# Shaping a minibinder against a Ferrimonas balearica protein

The starting design is an 80-residue helical minibinder that sits against a largely helical surface of its target, a putative signal transduction protein from Ferrimonas balearica (possibly just one domain of it). Every structure and binding outcome here comes from computational prediction, not measurement.

Target sequence: MDIEQLFSSETRLLSLNRVVQQLLSEFACADPDLLRIARILCQDQALSAKVLRLANSAHFAGARQMDSVKDAAILLGLDNLKMLVICSAVQQRYSHVPHMDLPRFWRQNLSCAHMAEALARESGQDPARARIGGLLHSIGQLFIHQQLPKQAQQIVARTAQGQVRAQVERELLGFDYGEVGAELARRWQFPEELVILTQHHIRPLLAPEPYRGLATVVGLARWRIDHDPQAPLLEWPNEELASLGLQPQHLQSLRTEPQTA

Starting binder: MDPAREFVREIRERFRGAKDPDEREAVFFDNFFDLLFLISLRLSDPEKREQAARLIRLAARNYDKPEEYLEEFAELLERA

The binder's second helix makes most of the contact. Its Phe29, Phe32 and Phe33 gather around target Trp106, Phe37 rests on target Met83, Leu84 and Cys87, and Asp34 forms a salt bridge with target Lys50. From the first helix, Phe7 lies against target Arg53, Leu54 and Ser57, while the third helix touches target Leu110. Each mutant is built on the current lead, the best design so far, and compared with it. All swaps are in the binder.

## 1. Mutant A4Q, F7E, F37T

Is the combined effect of A4Q, F7E and F37T on affinity positive, negative or null?

Prediction: Negative, and the starting design remains the lead. The mutant has no reliable docking position. Binder Ala4 only grazes target Ser57, but Phe7 and Phe37 both cover hydrophobic surface. Replacing them with charged glutamate and small, polar threonine plausibly removes that support, though no single swap can be blamed.

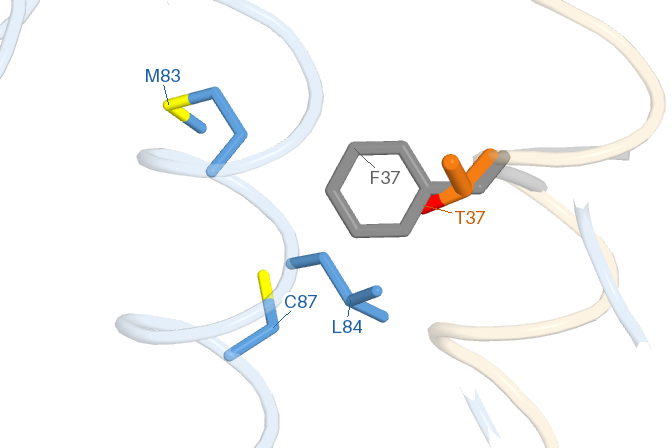
F37T by target Met83, Leu84 and Cys87, with the mutant laid onto the earlier pose (old side chain gray, new one orange, target residues blue). Here and below, any dashes link polar atoms that lie close in one sampled model; a bond that most other predictions lack is treated as absent in the text.

## 2. Mutant F37Y

Does the F37Y mutant bind the target less or more avidly than the current lead?

Prediction: Less avidly, so the swap is dropped. Again no trustworthy pose emerges. Tyrosine adds only a hydroxyl to the ring that sits on target Met83, Leu84 and Cys87, which suggests that this greasy patch lacks either room or a hydrogen-bond partner for it.

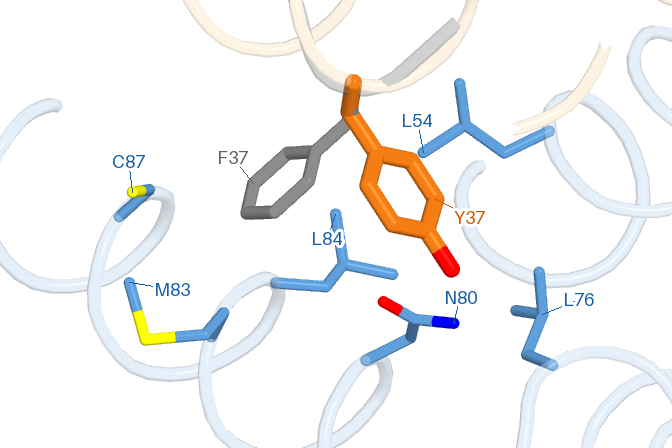
F37Y near target Met83, Leu84 and Cys87, with the mutant laid onto the earlier pose.

## 3. Mutant F29M

Does binding get worse or better with F29M?

Prediction: Most likely neither, and the lead is unchanged. Binder Phe29 rests on target Pro103 and Trp106. Methionine keeps Trp106, trades Pro103 for Leu102 and makes a backbone hydrogen bond to target Gln91. A flexible hydrophobic chain apparently serves as well as a ring.

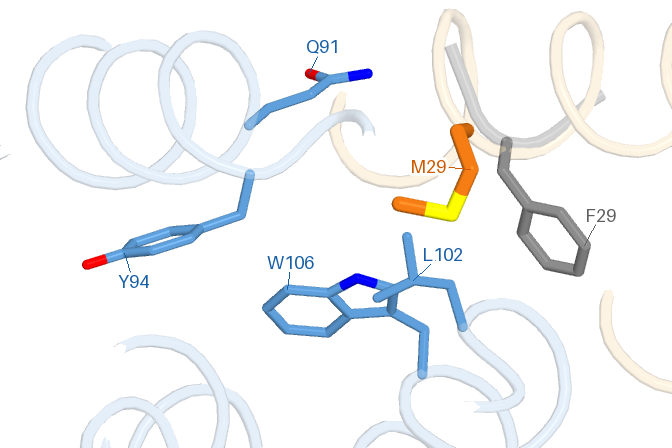
F29M by target Gln91, Leu102 and Trp106, with the old binder laid onto the new pose.

## 4. Mutant F7M

Would F7M tighten or loosen the grip on the target?

Prediction: Neither, likely, so Phe7 stays. Methionine holds on to target Arg53 but lets go of Leu54 and Ser57. Binder Pro3 picks up target His59 and Phe60, which may offset the loss.

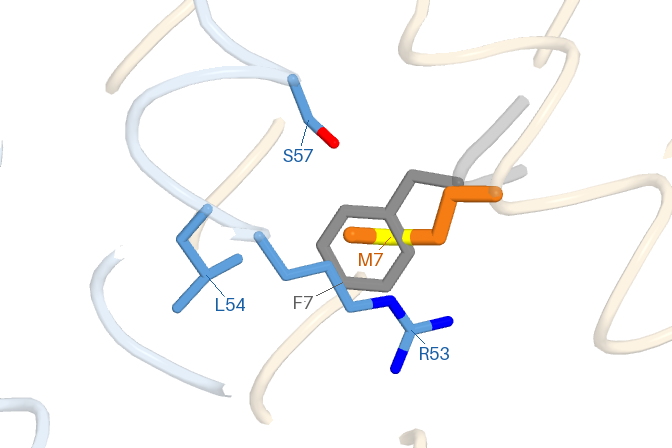
F7M beside target Arg53, Leu54 and Ser57.

## 5. Mutant A53Y, R57K, A60F

Is the effect of A53Y, R57K and A60F on affinity positive, negative or null?

Prediction: Strongly positive, and this mutant becomes the lead. All three swaps lie in the third helix. Where binder Ala53 has no lasting contact, tyrosine lies on target Leu110 and His114 and hydrogen-bonds to Glu117. Binder Lys57 keeps arginine's contact with target Leu110, adds Ser111 and Pro258, and hydrogen-bonds to His114. Binder Phe60 covers target Arg107 and Leu110, whereas alanine only brushes Arg107. Together they seem to turn a lightly attached helix into a second binding surface, but the credit cannot be divided.

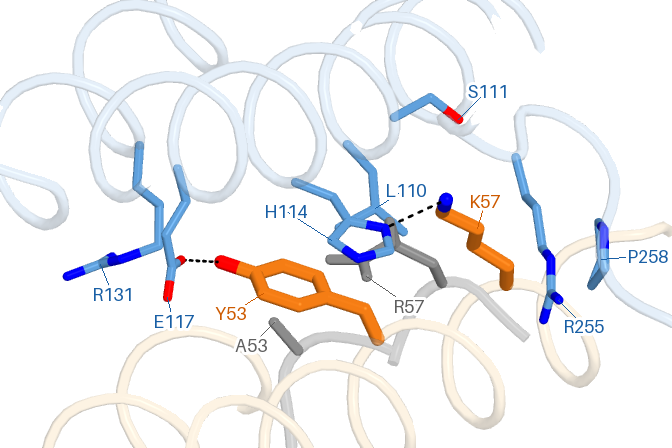
R57K and A53Y near target Leu110, Ser111, His114, Glu117 and Pro258.

## 6. Mutant F33Y, L38G, P46A

With F33Y, L38G and P46A, does the binder hold the target less or more avidly?

Prediction: Far less avidly, and the swaps are discarded. No dependable complex forms. In the lead, binder Phe33 nestles among target Cys87, Gln91, Trp106 and Leu135, Leu38 skims target Leu54 and Ser57, and Pro46 touches target Arg121. A buried hydroxyl, a helix-weakening glycine or the loss of a rigid proline could each contribute.

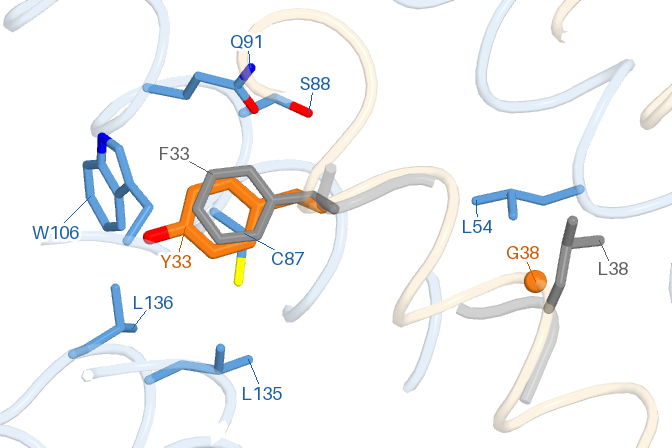
F33Y and L38G with target Leu54, Cys87, Gln91, Trp106 and Leu135.

## 7. Mutant F33I

Does binding get worse or better with F33I?

Prediction: Better, most likely, making this the new lead. Isoleucine stays against target Cys87 and Gln91 but gives up the ring's contacts with Trp106 and Leu135. Meanwhile binder Pro3 and Phe7 settle onto target Ser57. The contacts alone do not explain the gain; perhaps a smaller hydrophobic residue lets the helices seat more comfortably.

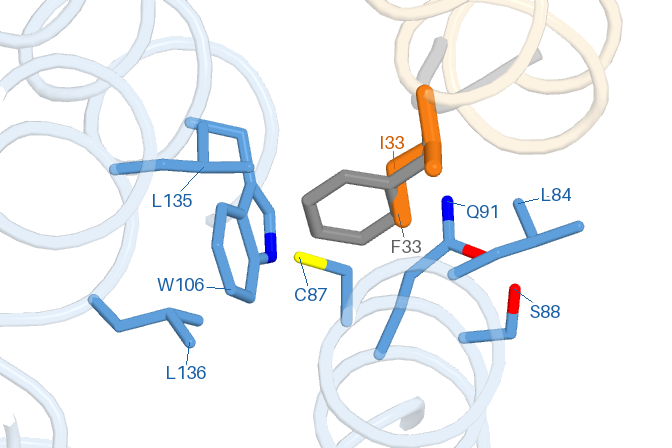
F33I among target Cys87, Gln91, Trp106 and Leu135.

## 8. Mutant R54N

Would R54N tighten or loosen the grip?

Prediction: Neither, likely, and the lead stands. Binder Arg54 sits near target Arg255, a like charge. Neutral asparagine removes that pairing and touches target Pro258, but the repulsion evidently costs little.

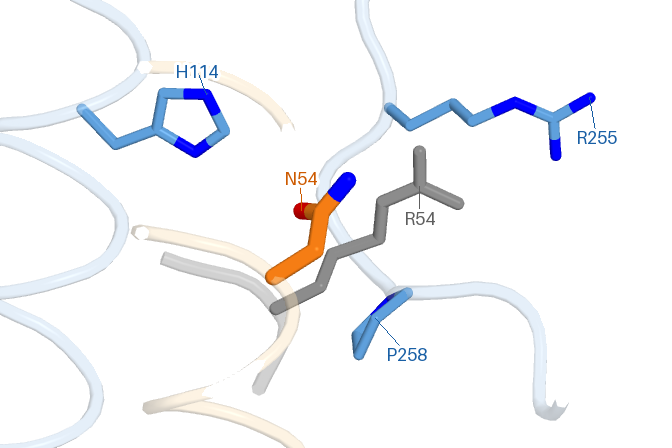
R54N near target His114, Arg255 and Pro258.

## 9. Mutant E50D

Is the effect of E50D on affinity positive, negative or null?

Prediction: Positive, so Asp50 joins the lead. Like glutamate, aspartate leans on target His114 and hydrogen-bonds to it, but it also forms a salt bridge with target Arg121. The shorter side chain probably positions the same negative charge better.

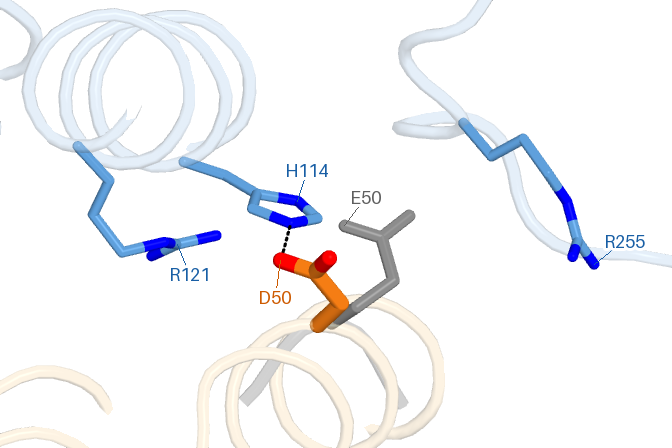
E50D with target His114, Arg121 and Arg255.

## 10. Mutant R54N, with Asp50 in place

Does R54N now make the binder hold on less or more avidly?

Prediction: About equally avidly, so the swap is not kept. Here binder Arg54 rests on target Pro258, while asparagine makes only glancing contact with Pro258 and His114. This position seems to contribute little.

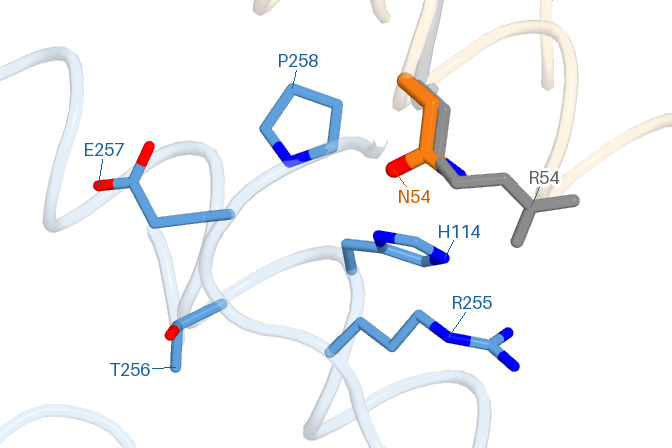
R54N beside target His114, Arg255 and Pro258.

## 11. Mutant F29L, F37M, R54N

Does binding get worse or better with F29L, F37M and R54N?

Prediction: Better, most likely, and all three carry forward. Binder Leu29 keeps target Trp106 and the backbone hydrogen bond to Gln91, exchanging Ser95 and Leu102 for Pro103. Binder Met37 retains target Leu54, Met83 and Leu84, and reaches Leu76 and Asn80 instead of Cys87 and Ile132. Binder Asn54 touches target Pro258 as arginine does. Nearby, binder Ser40 gains a hydrogen bond to target Asn80.

Since R54N alone changes little, the two flexible hydrophobic replacements are the likelier cause, though neither is isolated.

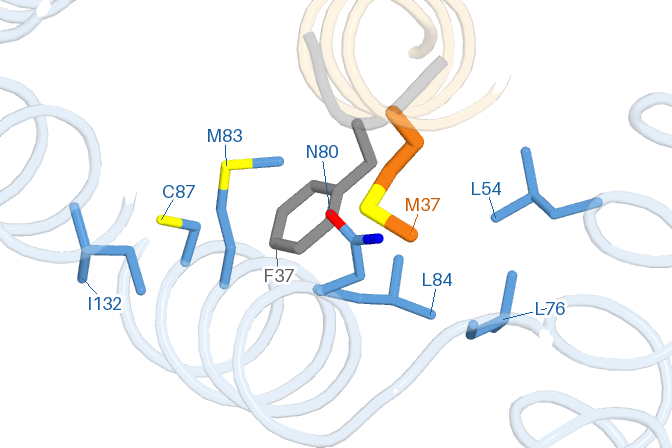
F37M among target Leu54, Leu76, Asn80, Met83 and Leu84.

## 12. Mutant A26R

Would A26R tighten or loosen the grip?

Prediction: Neither, likely, so Ala26 stays. This second-helix position makes no persistent target contact with either side chain, so the new charge presumably has nothing to act on.

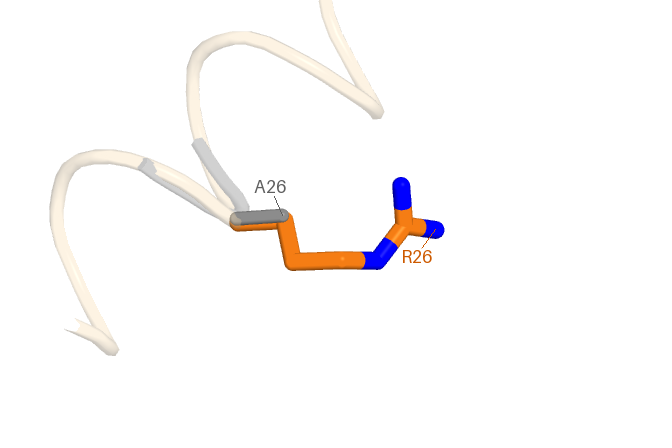
A26R, with no target residue close enough to draw.

## 13. Mutant F7W, L29A, F60R

Is the effect of F7W, L29A and F60R on affinity positive, negative or null?

Prediction: Strongly negative, and the lead is retained. The binder shifts on the target. Its bulkier Trp7 keeps target Arg53 and Ser57 but loses Leu54. Ala29 preserves the backbone hydrogen bond but no longer reaches target Pro103 or Trp106. Binder Arg60 touches target Pro103, whereas phenylalanine in this lead only grazes Arg107. Binder Phe28 also leaves target Trp106 and Arg107. Uncovering Trp106 is a plausible cause, but the swaps cannot be separated.

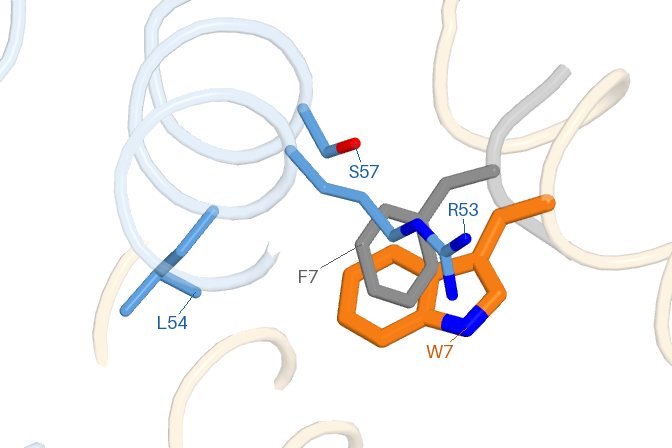
F7W by target Arg53, Leu54 and Ser57, with the old binder laid onto the new pose.

## 14. Mutant L41D, D50E, Y53F

Does the L41D, D50E, Y53F mutant bind less or more avidly than the current lead?

Prediction: Far less avidly, so none is kept. Binder Leu41 fills a hydrophobic patch of target Leu54, Ala58 and Leu76, which charged aspartate largely abandons. Binder Glu50 still hydrogen-bonds to target His114 but no longer nestles against it, and reverses an earlier gain. Binder Phe53 stays on target Leu110 and His114, but without a hydroxyl loses the hydrogen bonds to Glu117 and Arg131. Each swap could share in the damage.

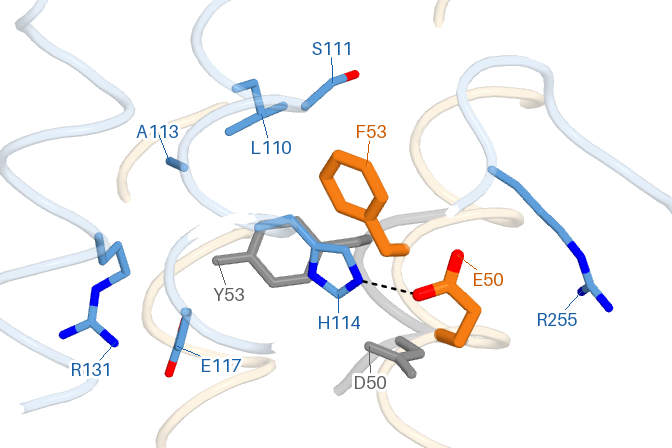
Y53F and D50E near target Leu110, His114, Glu117 and Arg131.

## 15. Mutant F7M, L41V, K57E

Does binding get worse or better with F7M, L41V and K57E?

Prediction: Most likely neither, and the lead holds. Binder Met7 keeps target Arg53 and Leu54 but not Ser57. Val41 stays hydrophobic, though it reaches only target Ala58. Despite reversing the charge, binder Glu57 still hydrogen-bonds to target His114, adds a hydrogen bond to Ser111, and trades Pro258 for Leu110. Hydrogen bonding may matter more than charge there, although gains and losses could be cancelling.

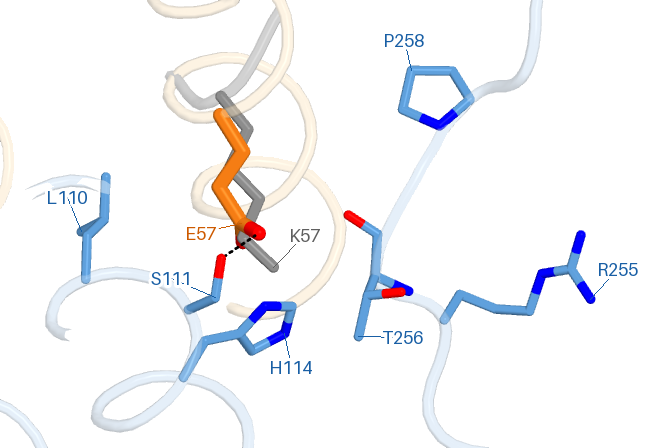
K57E with target Leu110, Ser111, His114 and Pro258.

## What this target wants

The best design is mutant 11, carrying F29L, F33I, F37M, E50D, A53Y, R54N, R57K and A60F. It is predicted to bind far better than the start, with a confidently modelled interface.

Final binder: MDPAREFVREIRERFRGAKDPDEREAVFLDNFIDLLMLISLRLSDPEKRDQAYNLIKLAFRNYDKPEEYLEEFAELLERA

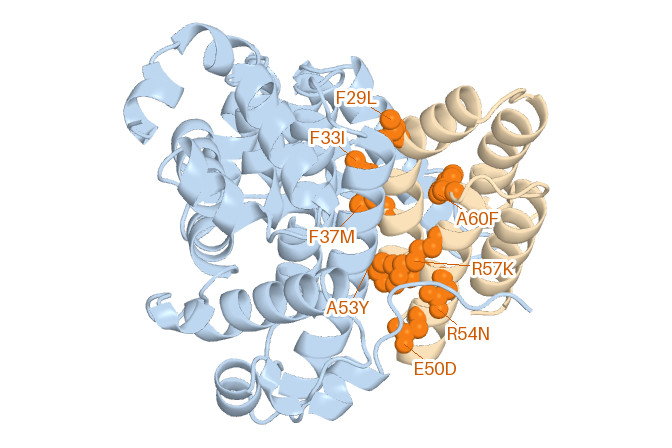
The whole final complex, with the target pale blue, the binder pale orange and side chains that differ from the start as orange spheres.

The predictions favor a hydrophobic second helix with modestly sized side chains: Leu29 against target Pro103 and Trp106, Ile33 on target Leu84 and Cys87, Met37 around target Met83 and Leu84, and Leu41 by target Ala58 and Leu76. On the first helix, position 7 accepts phenylalanine or methionine.

Along the third helix, they favor packing combined with hydrogen bonds: Tyr53 spanning target Leu110, His114 and Glu117, with a short acid at 50 and a hydrogen-bonding side chain at 57, both facing target His114. Binder positions 26 and 54 appear to matter little.

The clearest thing to avoid is tyrosine at binder position 37. Other warnings come only from combined swaps predicted to weaken binding, chiefly polar or charged groups at 7, 33, 37 or 41, tryptophan at 7, alanine at 29, glycine at 38, and removal of the Tyr53 hydroxyl.